A tyrosine on one of the target's helices sits amid acidic side chains, with arginines and exposed loop backbone nearby. This site belongs to a thiopeptide-type bacteriocin biosynthesis domain-containing protein from Frankiaceae.

Target sequence: MPADPLTVPSRDIGTEQAVLAVLAGIPLPTAAAHAALPPDQLAAAVATYQAAGRAALAVQGAAWFQVRVTFPEPADAETVAATHLAPVLRHAQAAGAVASWWFVRKSPDWRLRLSPASGQSVADLRATLRSAFDDLTAAGTIPTWAEGIYEPEEYALGGEVGTDVAHRLFTADSGHVLDRIHSEITSRTPPTLGRRELSMLLIGTLLRTAGLDWYERGDVFNRVSRLRPPPATSPTAAEIQRLATALRRLLTTDTDPAGDLFGADRPLANLGIWASAFHNAGRALGQAAYAGTLRRGLRDVLGHHVIFHWNRLGLNAETQGVLAATARETILRAPALPEALTPQAR

Starting minibinder, 87 residues: MDEVIRNILKFIAQLLKLYGVAEDAEKTAKELIEIYEKDPEAAVKEMKRLIKKTKDPEGKRRLARALAFFIYVVFGLDNQDGRGILD

A model of the two together, with the target as the first chain:
């Protein structure tokens, strides 16, 4: 019986079929002869097909689009970010292009990480953001920007589960930090709570909701101090004592959204939503550690979160070192607090 | 360092009282501190014995983690979730 003529050509099937045959291991001259194509033409088609396929797989595999932004001067970065970058990012969210965004400071540059909204590709997101950032460059607002590849610090963050938690926390934290910076620029009155003190309220929430007992919270700061050693020139004993007193109070503050803290002052009125992001992250990390799905020790992962948050707030390494060392000493050398002695839900 | 260790032992004694294993937290803390000062490994053994008496699962988990932290501070053996500490 003759071969079945079930193959029905279309205008593109012949060339694509020859390409697929070559990729499946058919010698190129044989596939070219079968398709009635010049061998050089088929070789070019194979190369084009592979390049397009590799490009499509690279785009499909990227969860985040990264933009590195430079600033006219380092001192301009916060003002430019709060007054020009944040509106661009929020507009892109409102327009349905961006689902989530967050930033890190990588002196002298900032790096923005953005995920596409549902129904958007990274390629569509790239096109939209390129236009917006090119406009900022043309206006002289930023000197330059560049695309980059984001490689998550999965081990530092505790593996896949810890990284998912981190991306949610970084997203919420980035928005609130830029709003805080914008308020600092535009407000006529100083904030009631400085950035250092604010950070300790948020970190206290994270550590408590991760299920750490009082002394385990001190050890997180001990682990942080190894990565951010205190400076050789210490603050005065009086300055250290005042800081220690403030930290003890801040690390034990009840940040429950229904509590009295959030009804008294405009900066503190917004803290409840910000604290809820840290609460949710702490609970998720504690649950992952308890379930055995966190791929790194809980106190190590939490220590990295402290540093990410302090970096995002713009606290320099020297300040971070003083805070961590003082918090460690204050907690570890103090009697247990009443909250640590109450029954806990799992 | 000795102050930190004594504070951890006082905390463990307070948890033992909270969960019904000890009647007097201050007396229990003194006993654990005295054992520790003579032989740190004997203190670990005694705390394991007391924690095994704890019937409340939450109390047992909290006490196991506190013991794991004591072992970390005293012996340098890092066990952040306390898994297997009572074995």
């Amino acid at each position: 019986m003759p071969a079945d003529p079930l193959t029905v050509p279309s205008r593109d099937i012949g060339t694509e079929q020859a390409v697929l045959a070559v990729l499946a291991g058919i010698p190129l001259p044989t596939a070219a002869a079968h398709a009635a194509l010049p061998p050089d033409q088929l070789a070019a088609a194979v190369a084009t097909y592979q390049a397009a396929g590799r490009a499509a797989l690279a785009v499909q595999g990227a969860a985040w689009f990264q933009v590195r932004v430079t600033f006219p001067e380092p001192a301009d970065a916060e003002t430019v970010a709060a007054t020009h970058l944040a509106p661009v990012l929020r507009h892109a969210q409102a327009a349905g292009a961006v689902a989530s965004w967050w930033f890190v400071r990588k002196s002298p540059d900032w790096r923005l990480r953005l995920s596409p909204a549902s129904g958007q590709s990274v390629a569509d997101l790239r096109a939209t953001l390129r236009s917006a950032f090119d406009d900022l460059t043309a206006a002289g607002t930023i000197p330059t920007w560049a695309e980059g590849i984001y490689e998550p610090e999965e081990y530092a963050l505790g593996g896949e589960v810890g990284t998912d938690v981190a991306h949610r926390l970084f997203t919420a934290d980035s928005g609130h930090v830029l709003d805080r910076i914008h308020s600092e620029i535009t407000s006529r009155t100083p904030p009631t709570l400085g950035r250092r003190e604010l950070s300790m309220l948020l970190i206290g929430t994270l550590l408590r909701t991760a299920g750490l007992d009082w002394y385990e919270r001190g050890d997180v700061f001990n682990r942080v101090s190894r990565l951010r050693p205190p400076p050789a020139t210490s603050p005065t004993a009086a300055e250290i004592q005042r800081l220690a007193t403030a930290l003890r109070r801040l690390l034990t503050t009840d940040t429950d959204p229904a509590g009295d803290l959030f009804g008294a002052d405009r900066p503190l009125a917004n803290l409840g939503i910000w604290a809820s992001a840290f609460h949710n992250a702490g609970r998720a990390l504690g649950q992952a550690a308890y379930a055995g799905t966190l791929r790194r020790g809980l106190r190590d992962v939490l220590g990295h979160h402290v540093i990410f948050h302090w970096n995002r707030l713009g606290l320099n390494a020297e300040t971070q070192g003083v805070l961590a060392a003082t918090a460690r000493e204050t907690i570890l050398r103090a009697p247990a607090l009443p909250e640590a002695l109450t029954p806990q839900a799992r | 360092m000795d102050e930190v260790i004594r504070n951890i032992l006082k905390f463990i004694a307070q948890l033992l009282k909270l969960y019904g294993v000890a009647e007097d937290a201050e007396k229990t803390a003194k006993e654990l501190i005295e054992i520790y000062e003579k032989d740190p490994e004997a203190a670990v053994k005694e705390m394991k014995r007391l924690i095994k008496k704890t019937k409340d699962p939450e109390g047992k988990r909290r006490l196991a983690r506190a013991l794991a932290f004591f072992i970390y501070v005293v012996f340098g053996l890092d066990n952040q979730d306390g898994r297997g500490i009572l074995d």

All structures and binding effects here are model predictions, and experiments might show otherwise. Each design is made from, and compared with, the best so far, called the template.

The first design changes binder arginine 61 to phenylalanine and tyrosine 72 to valine, and is predicted to bind far worse. From helix 4, Arg61 rests against target Tyr290 and Tyr72 hydrogen-bonds to target Arg223. Both replacements remove polar groups, but with no reliable pose for the pair, neither can be singled out.

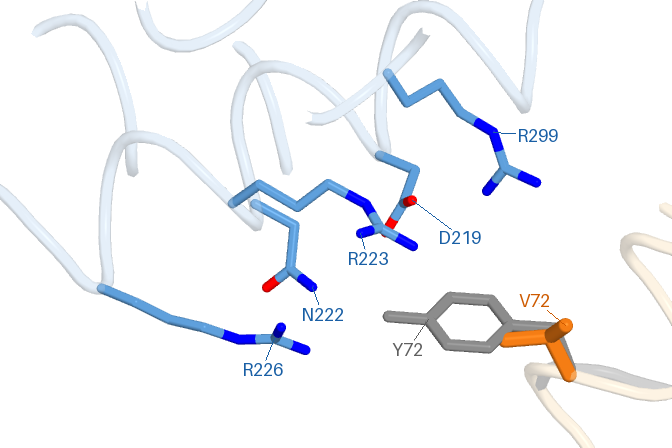
Tyrosine 72 to valine, overlaid on the template's pose, with the old side chain gray, the new one orange and target residues, including Asp219 and Arg223, blue. Here and below, any dashes link polar atoms that lie close in one sampled model; the text counts only contacts that most of the models share.

Changing glutamine 80 to isoleucine makes predicted binding far worse. Gln80, in a binder loop, hydrogen-bonds to the backbone of target Leu298, Arg299 and Asp300, and to the Asp300 side chain. A hydrocarbon side chain cannot make these bonds, which may be why no dependable pose emerges.

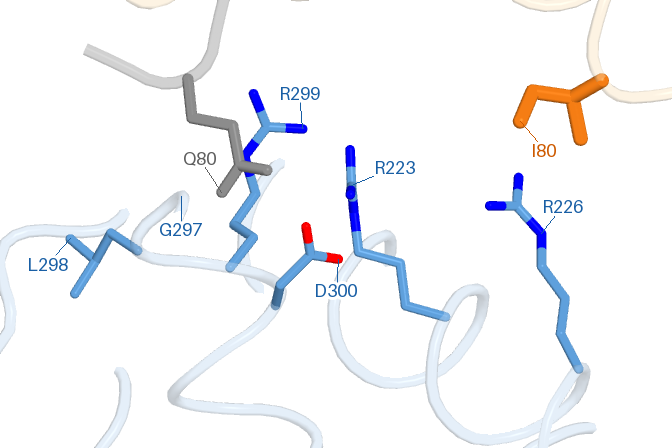
Glutamine 80 to isoleucine, overlaid beside target Leu298, Arg299 and Asp300.

With glutamate 3 to aspartate and arginine 62 to glutamate, the design is predicted to bind far worse, and its placement is uncertain. Glu3, on helix 1, forms a salt bridge with target Arg333. Arg62, on helix 4, pairs with target Asp213 and bonds to the backbone of target Ala340 and Thr342. Reversing its charge probably brings repulsion, though shortening Glu3 may also cost something.

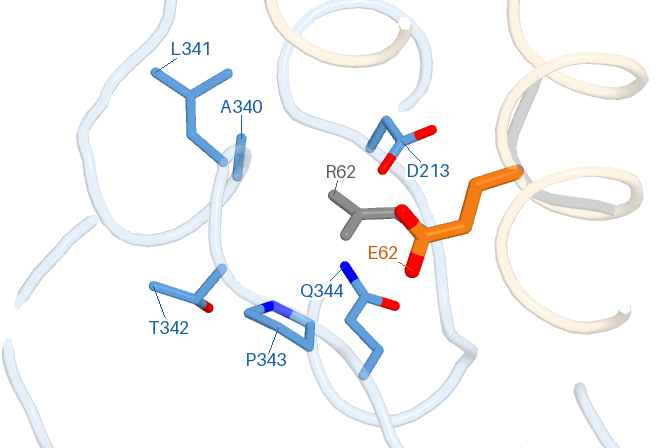
Arginine 62 to glutamate, overlaid near target Asp213, Ala340 and Thr342.

Changing arginine 65 to lysine gives a design predicted to bind better, which becomes the template. This helix 4 position keeps its positive charge and its salt bridge to target Glu216. Binder Ala66 gains packing and a backbone hydrogen bond with target Tyr215, and Gln80 meets target Arg223, while binder Asn7 and Tyr72 lose their respective contacts with those residues. Binder Arg61 also escapes the like charge of target Arg346, so a small resettling may explain the gain.

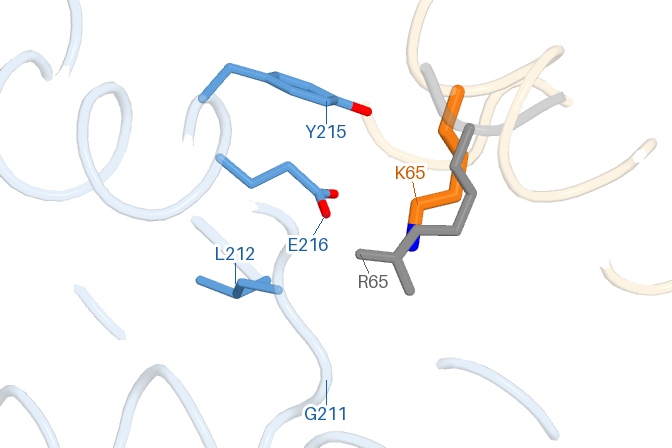
Arginine 65 to lysine, with target Tyr215 and Glu216.

Next come methionine 1 to asparagine and lysine 65 to arginine, together predicted to bind better. The restored Arg65 pairs with target Glu216 and now bonds to the backbone of target Gly211, while binder Arg83 gains bonds to the backbone of target Ala289 and Tyr290. Residue 1 only grazes target Arg333, before and after. Both substitutions pass into the template.

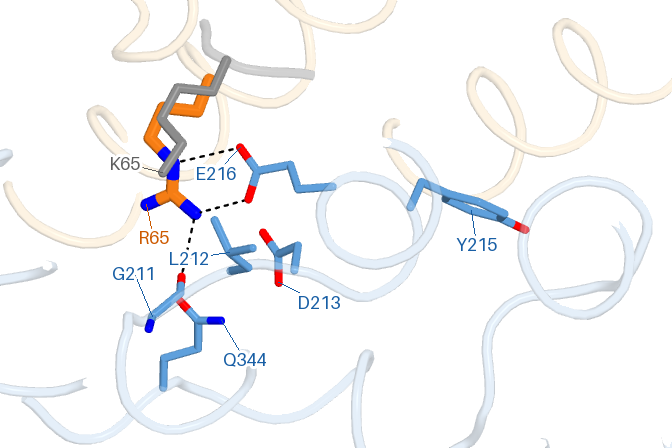
Lysine 65 to arginine, with target Gly211 and Glu216.

Leucine 18 to threonine with tyrosine 72 to serine is predicted to bind worse. On helix 1, Leu18 lies against target Thr342 and Pro343; threonine keeps the proline contact and bonds to the backbone of target Leu341. Ser72 gives up the tyrosine's faint contacts, binder Ile8 leaves target Tyr215, and binder Phe69 reaches target Leu332. The new contacts apparently do not repay the lost ones.

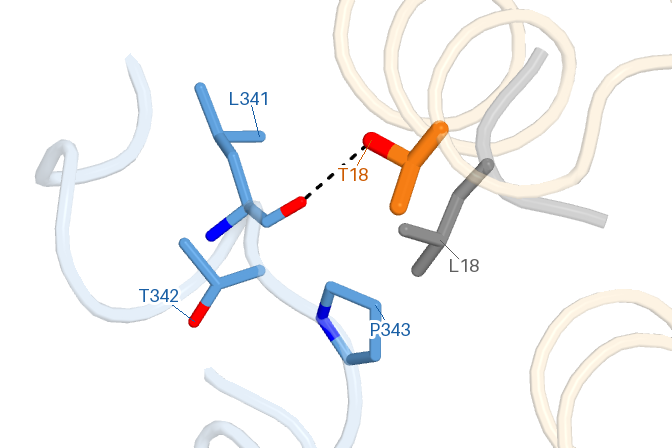
Leucine 18 to threonine, with target Leu341, Thr342 and Pro343.

A design with phenylalanine 11 to leucine is predicted to bind far worse. From helix 1, the Phe11 ring nestles among target Asp213, Tyr215, Ala336, Ala340 and Leu341. Leucine is hydrophobic too, but smaller and branched, so it probably fills this space poorly. No convincing complex results.

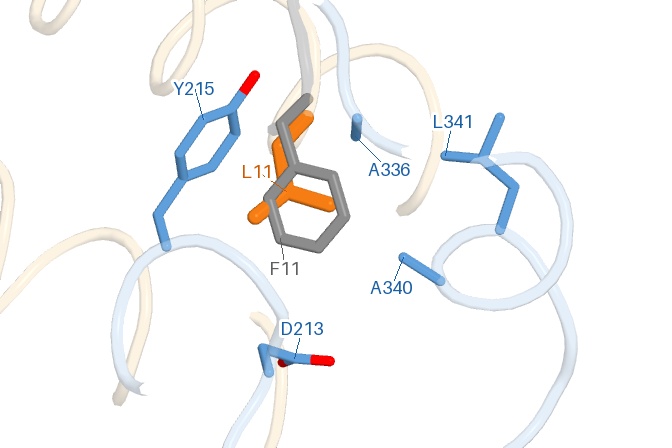
Phenylalanine 11 to leucine, overlaid among target Tyr215, Ala340 and Leu341.

For arginine 65 to tyrosine, the prediction is far worse binding, with no trustworthy pose. Arginine and lysine both offer target Glu216 a positive charge on a flexible arm, which a rigid, neutral ring presumably cannot replace.

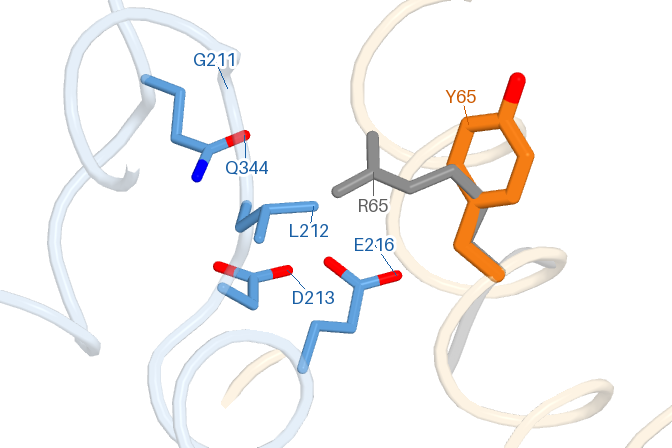
Arginine 65 to tyrosine, overlaid near target Gly211 and Glu216.

Glutamine 80 to aspartate is predicted to bind far worse. Asp80 still bonds to the backbone of target Leu298 and Arg299, and even forms a salt bridge with the latter. However, it loses target Asp300 and Arg223, while binder Phe11 and Gln14 slip from target Leu341 toward Pro338. A shorter, negative side chain may be ill suited to a spot beside another aspartate.

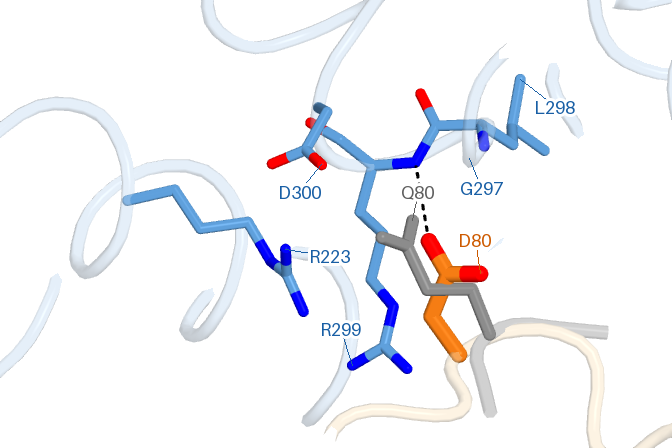
Glutamine 80 to aspartate, with target Leu298, Arg299 and Asp300.

Changing phenylalanine 11 to lysine leaves predicted binding far worse and the pose unresolved. Although target Asp213 is close, the ring's other neighbours are largely nonpolar, and burying a charge among them is likely costly.

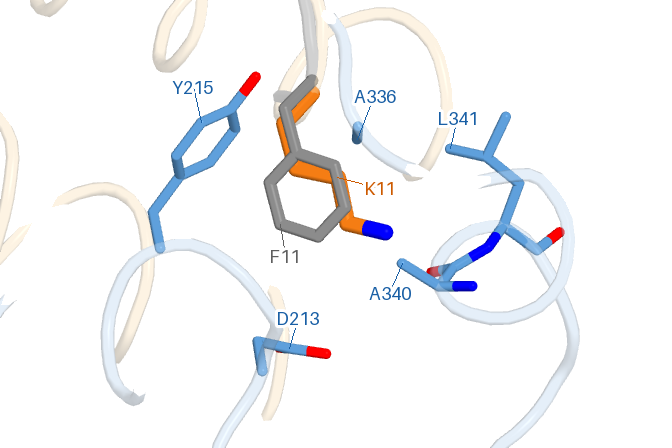
Phenylalanine 11 to lysine, overlaid among target Asp213, Tyr215 and Leu341.

With phenylalanine 11 to methionine, the design is predicted to bind far worse. Methionine is nonpolar and adaptable, yet yields no reliable placement. Taken with leucine and lysine, it suggests that the hollow beside target Tyr215 needs a broad, flat ring.

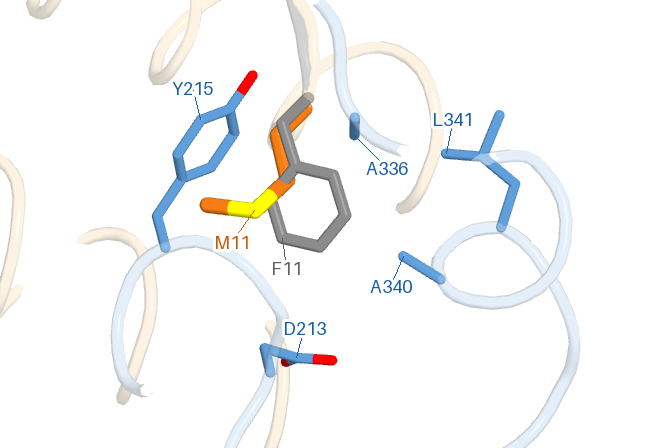
Phenylalanine 11 to methionine, overlaid among target Tyr215, Ala336 and Ala340.

Pairing lysine 10 to histidine with glutamate 58 to alanine gives far worse predicted binding and an uncertain pose. Lys10, on helix 1, has no lasting contact with the target, whereas Glu58, on helix 4, forms a salt bridge with target Arg346. Losing that bridge is a plausible cause, but neither substitution is tested alone.

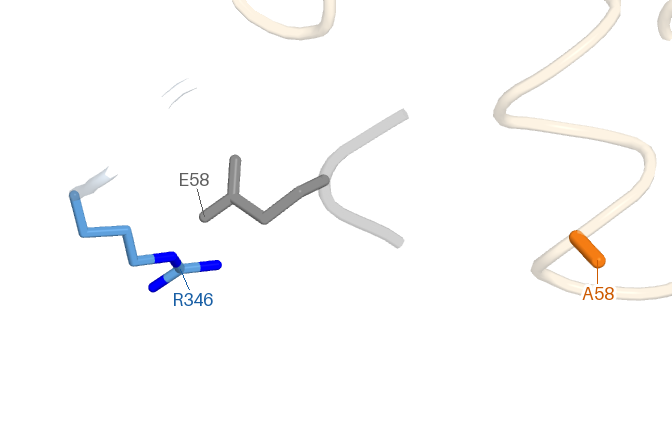
Glutamate 58 to alanine, overlaid beside target Arg346.

Leucine 15 to phenylalanine is predicted to bind far worse. Leu15, on helix 1, merely brushes target Ala340, and the design has no dependable pose, so contacts explain little. The larger ring might crowd the interface or the binder's own core.

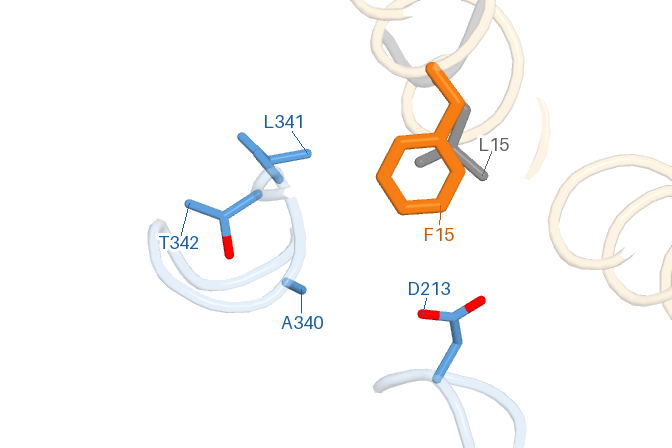
Leucine 15 to phenylalanine, overlaid near target Ala340 and Leu341.

When phenylalanine 11 to leucine joins arginine 62 to histidine, predicted binding is far worse, with no settled complex. Histidine is shorter than arginine and mostly neutral, so it is unlikely to link target Asp213 with the backbone of target Ala340 and Thr342. Since Leu11 alone is already very damaging, the histidine's share is unknown.

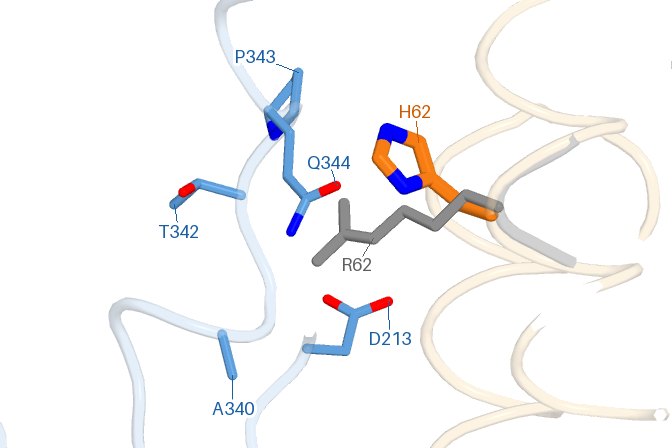
Arginine 62 to histidine, overlaid near target Asp213, Ala340 and Thr342.

The combination of phenylalanine 69 to asparagine and glutamine 80 to phenylalanine is predicted to bind far worse. Phe69, on helix 4, leans on target Tyr215 and Asp219, while Gln80 supplies hydrogen bonds. The design cannot be placed reliably, perhaps because it puts an amide where a ring packs and a ring where an amide bonds.

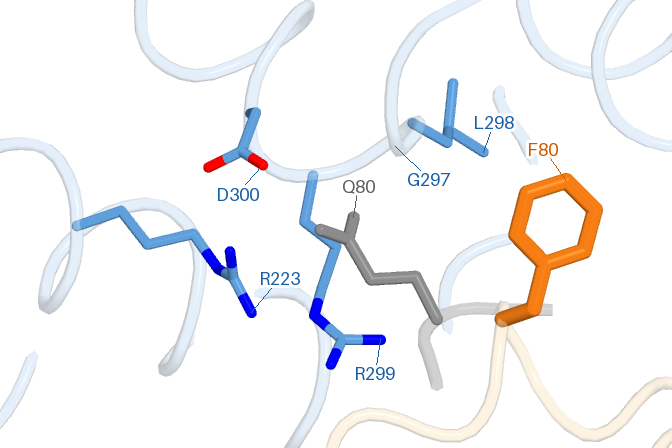
Glutamine 80 to phenylalanine, overlaid beside target Gly297, Arg299 and Asp300.

Arginine 61 to glutamate plus glutamine 80 to aspartate makes predicted binding far worse and leaves the pose in doubt. Arg61 packs against and hydrogen-bonds to target Tyr290, close to target Arg346. Glutamate could relieve that charge repulsion, but any benefit or harm is obscured by Asp80, which is very unfavorable by itself.

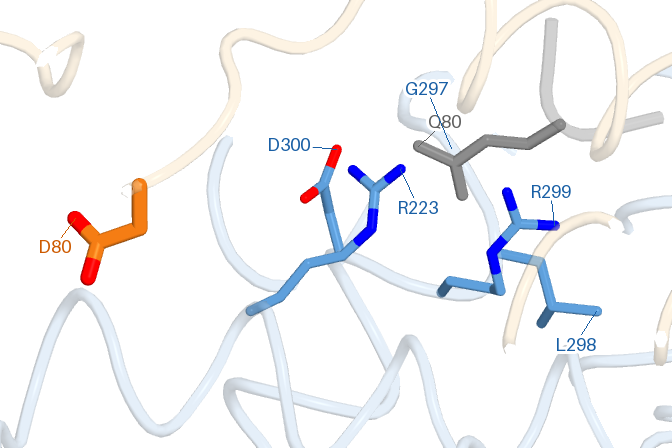
Glutamine 80 to aspartate, overlaid beside target Arg223, Arg299 and Asp300.

A design carrying glutamine 14 to tyrosine and glutamine 80 to asparagine is predicted to bind far worse. On helix 1, Tyr14 only skims target Leu341, where Gln14 packs, and binder Phe11 and Leu18 lose some packing too. Asn80 touches target Gly297 but makes none of glutamine's hydrogen bonds, suggesting that its amide falls short. Either substitution could contribute.

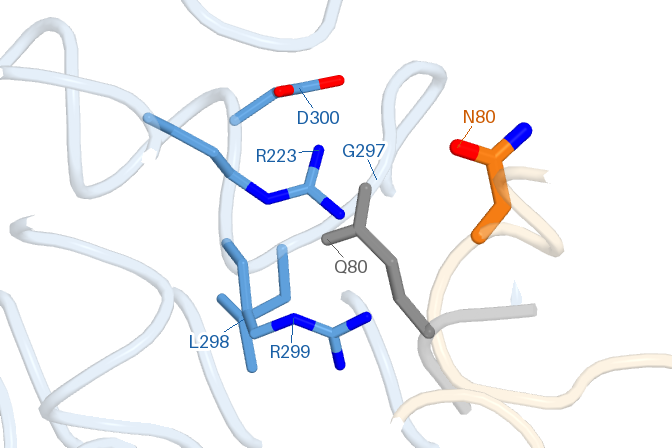
Glutamine 80 to asparagine, with target Gly297, Leu298 and Asp300.

The best design overall is the template carrying Asn1 and the restored Arg65: NDEVIRNILKFIAQLLKLYGVAEDAEKTAKELIEIYEKDPEAAVKEMKRLIKKTKDPEGKRRLARALAFFIYVVFGLDNQDGRGILD

It is predicted to bind far better than the start, with a confidently modelled interface. Because position 65 returns to arginine, the only net substitution is methionine 1 to asparagine. That residue's marginal contact does not explain the gain; asparagine often caps the start of a helix and may steady helix 1.

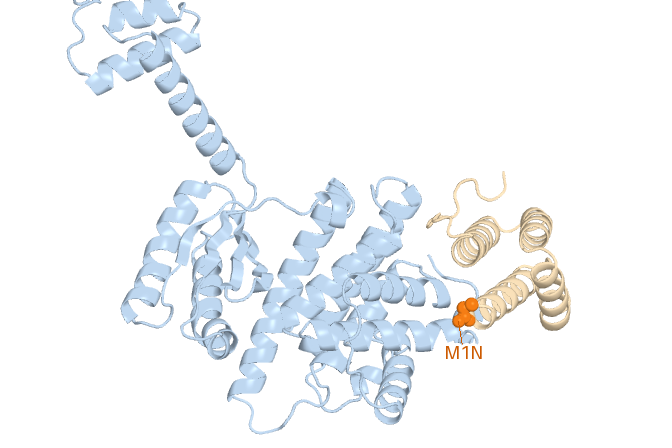
The whole final complex, with the target pale blue, the binder pale orange and methionine 1 to asparagine shown as orange spheres.

For this target, the predictions favor an interface carried by binder helices 1 and 4 and the loop around position 80. The clearest preferences are phenylalanine at 11 against target Tyr215, glutamine at 80 reaching the backbone of target Leu298 and Arg299, and arginine or lysine at 65 facing target Glu216, along with asparagine at 1. Paired substitutions give more tentative support to keeping the binder's charged Glu58, Arg61 and Arg62 and its hydrophobic Leu18 and Phe69. The predictions argue against nonaromatic replacements at 11, extra bulk at 15, a neutral ring at 65, and a shorter, acidic or hydrophobic side chain at 80.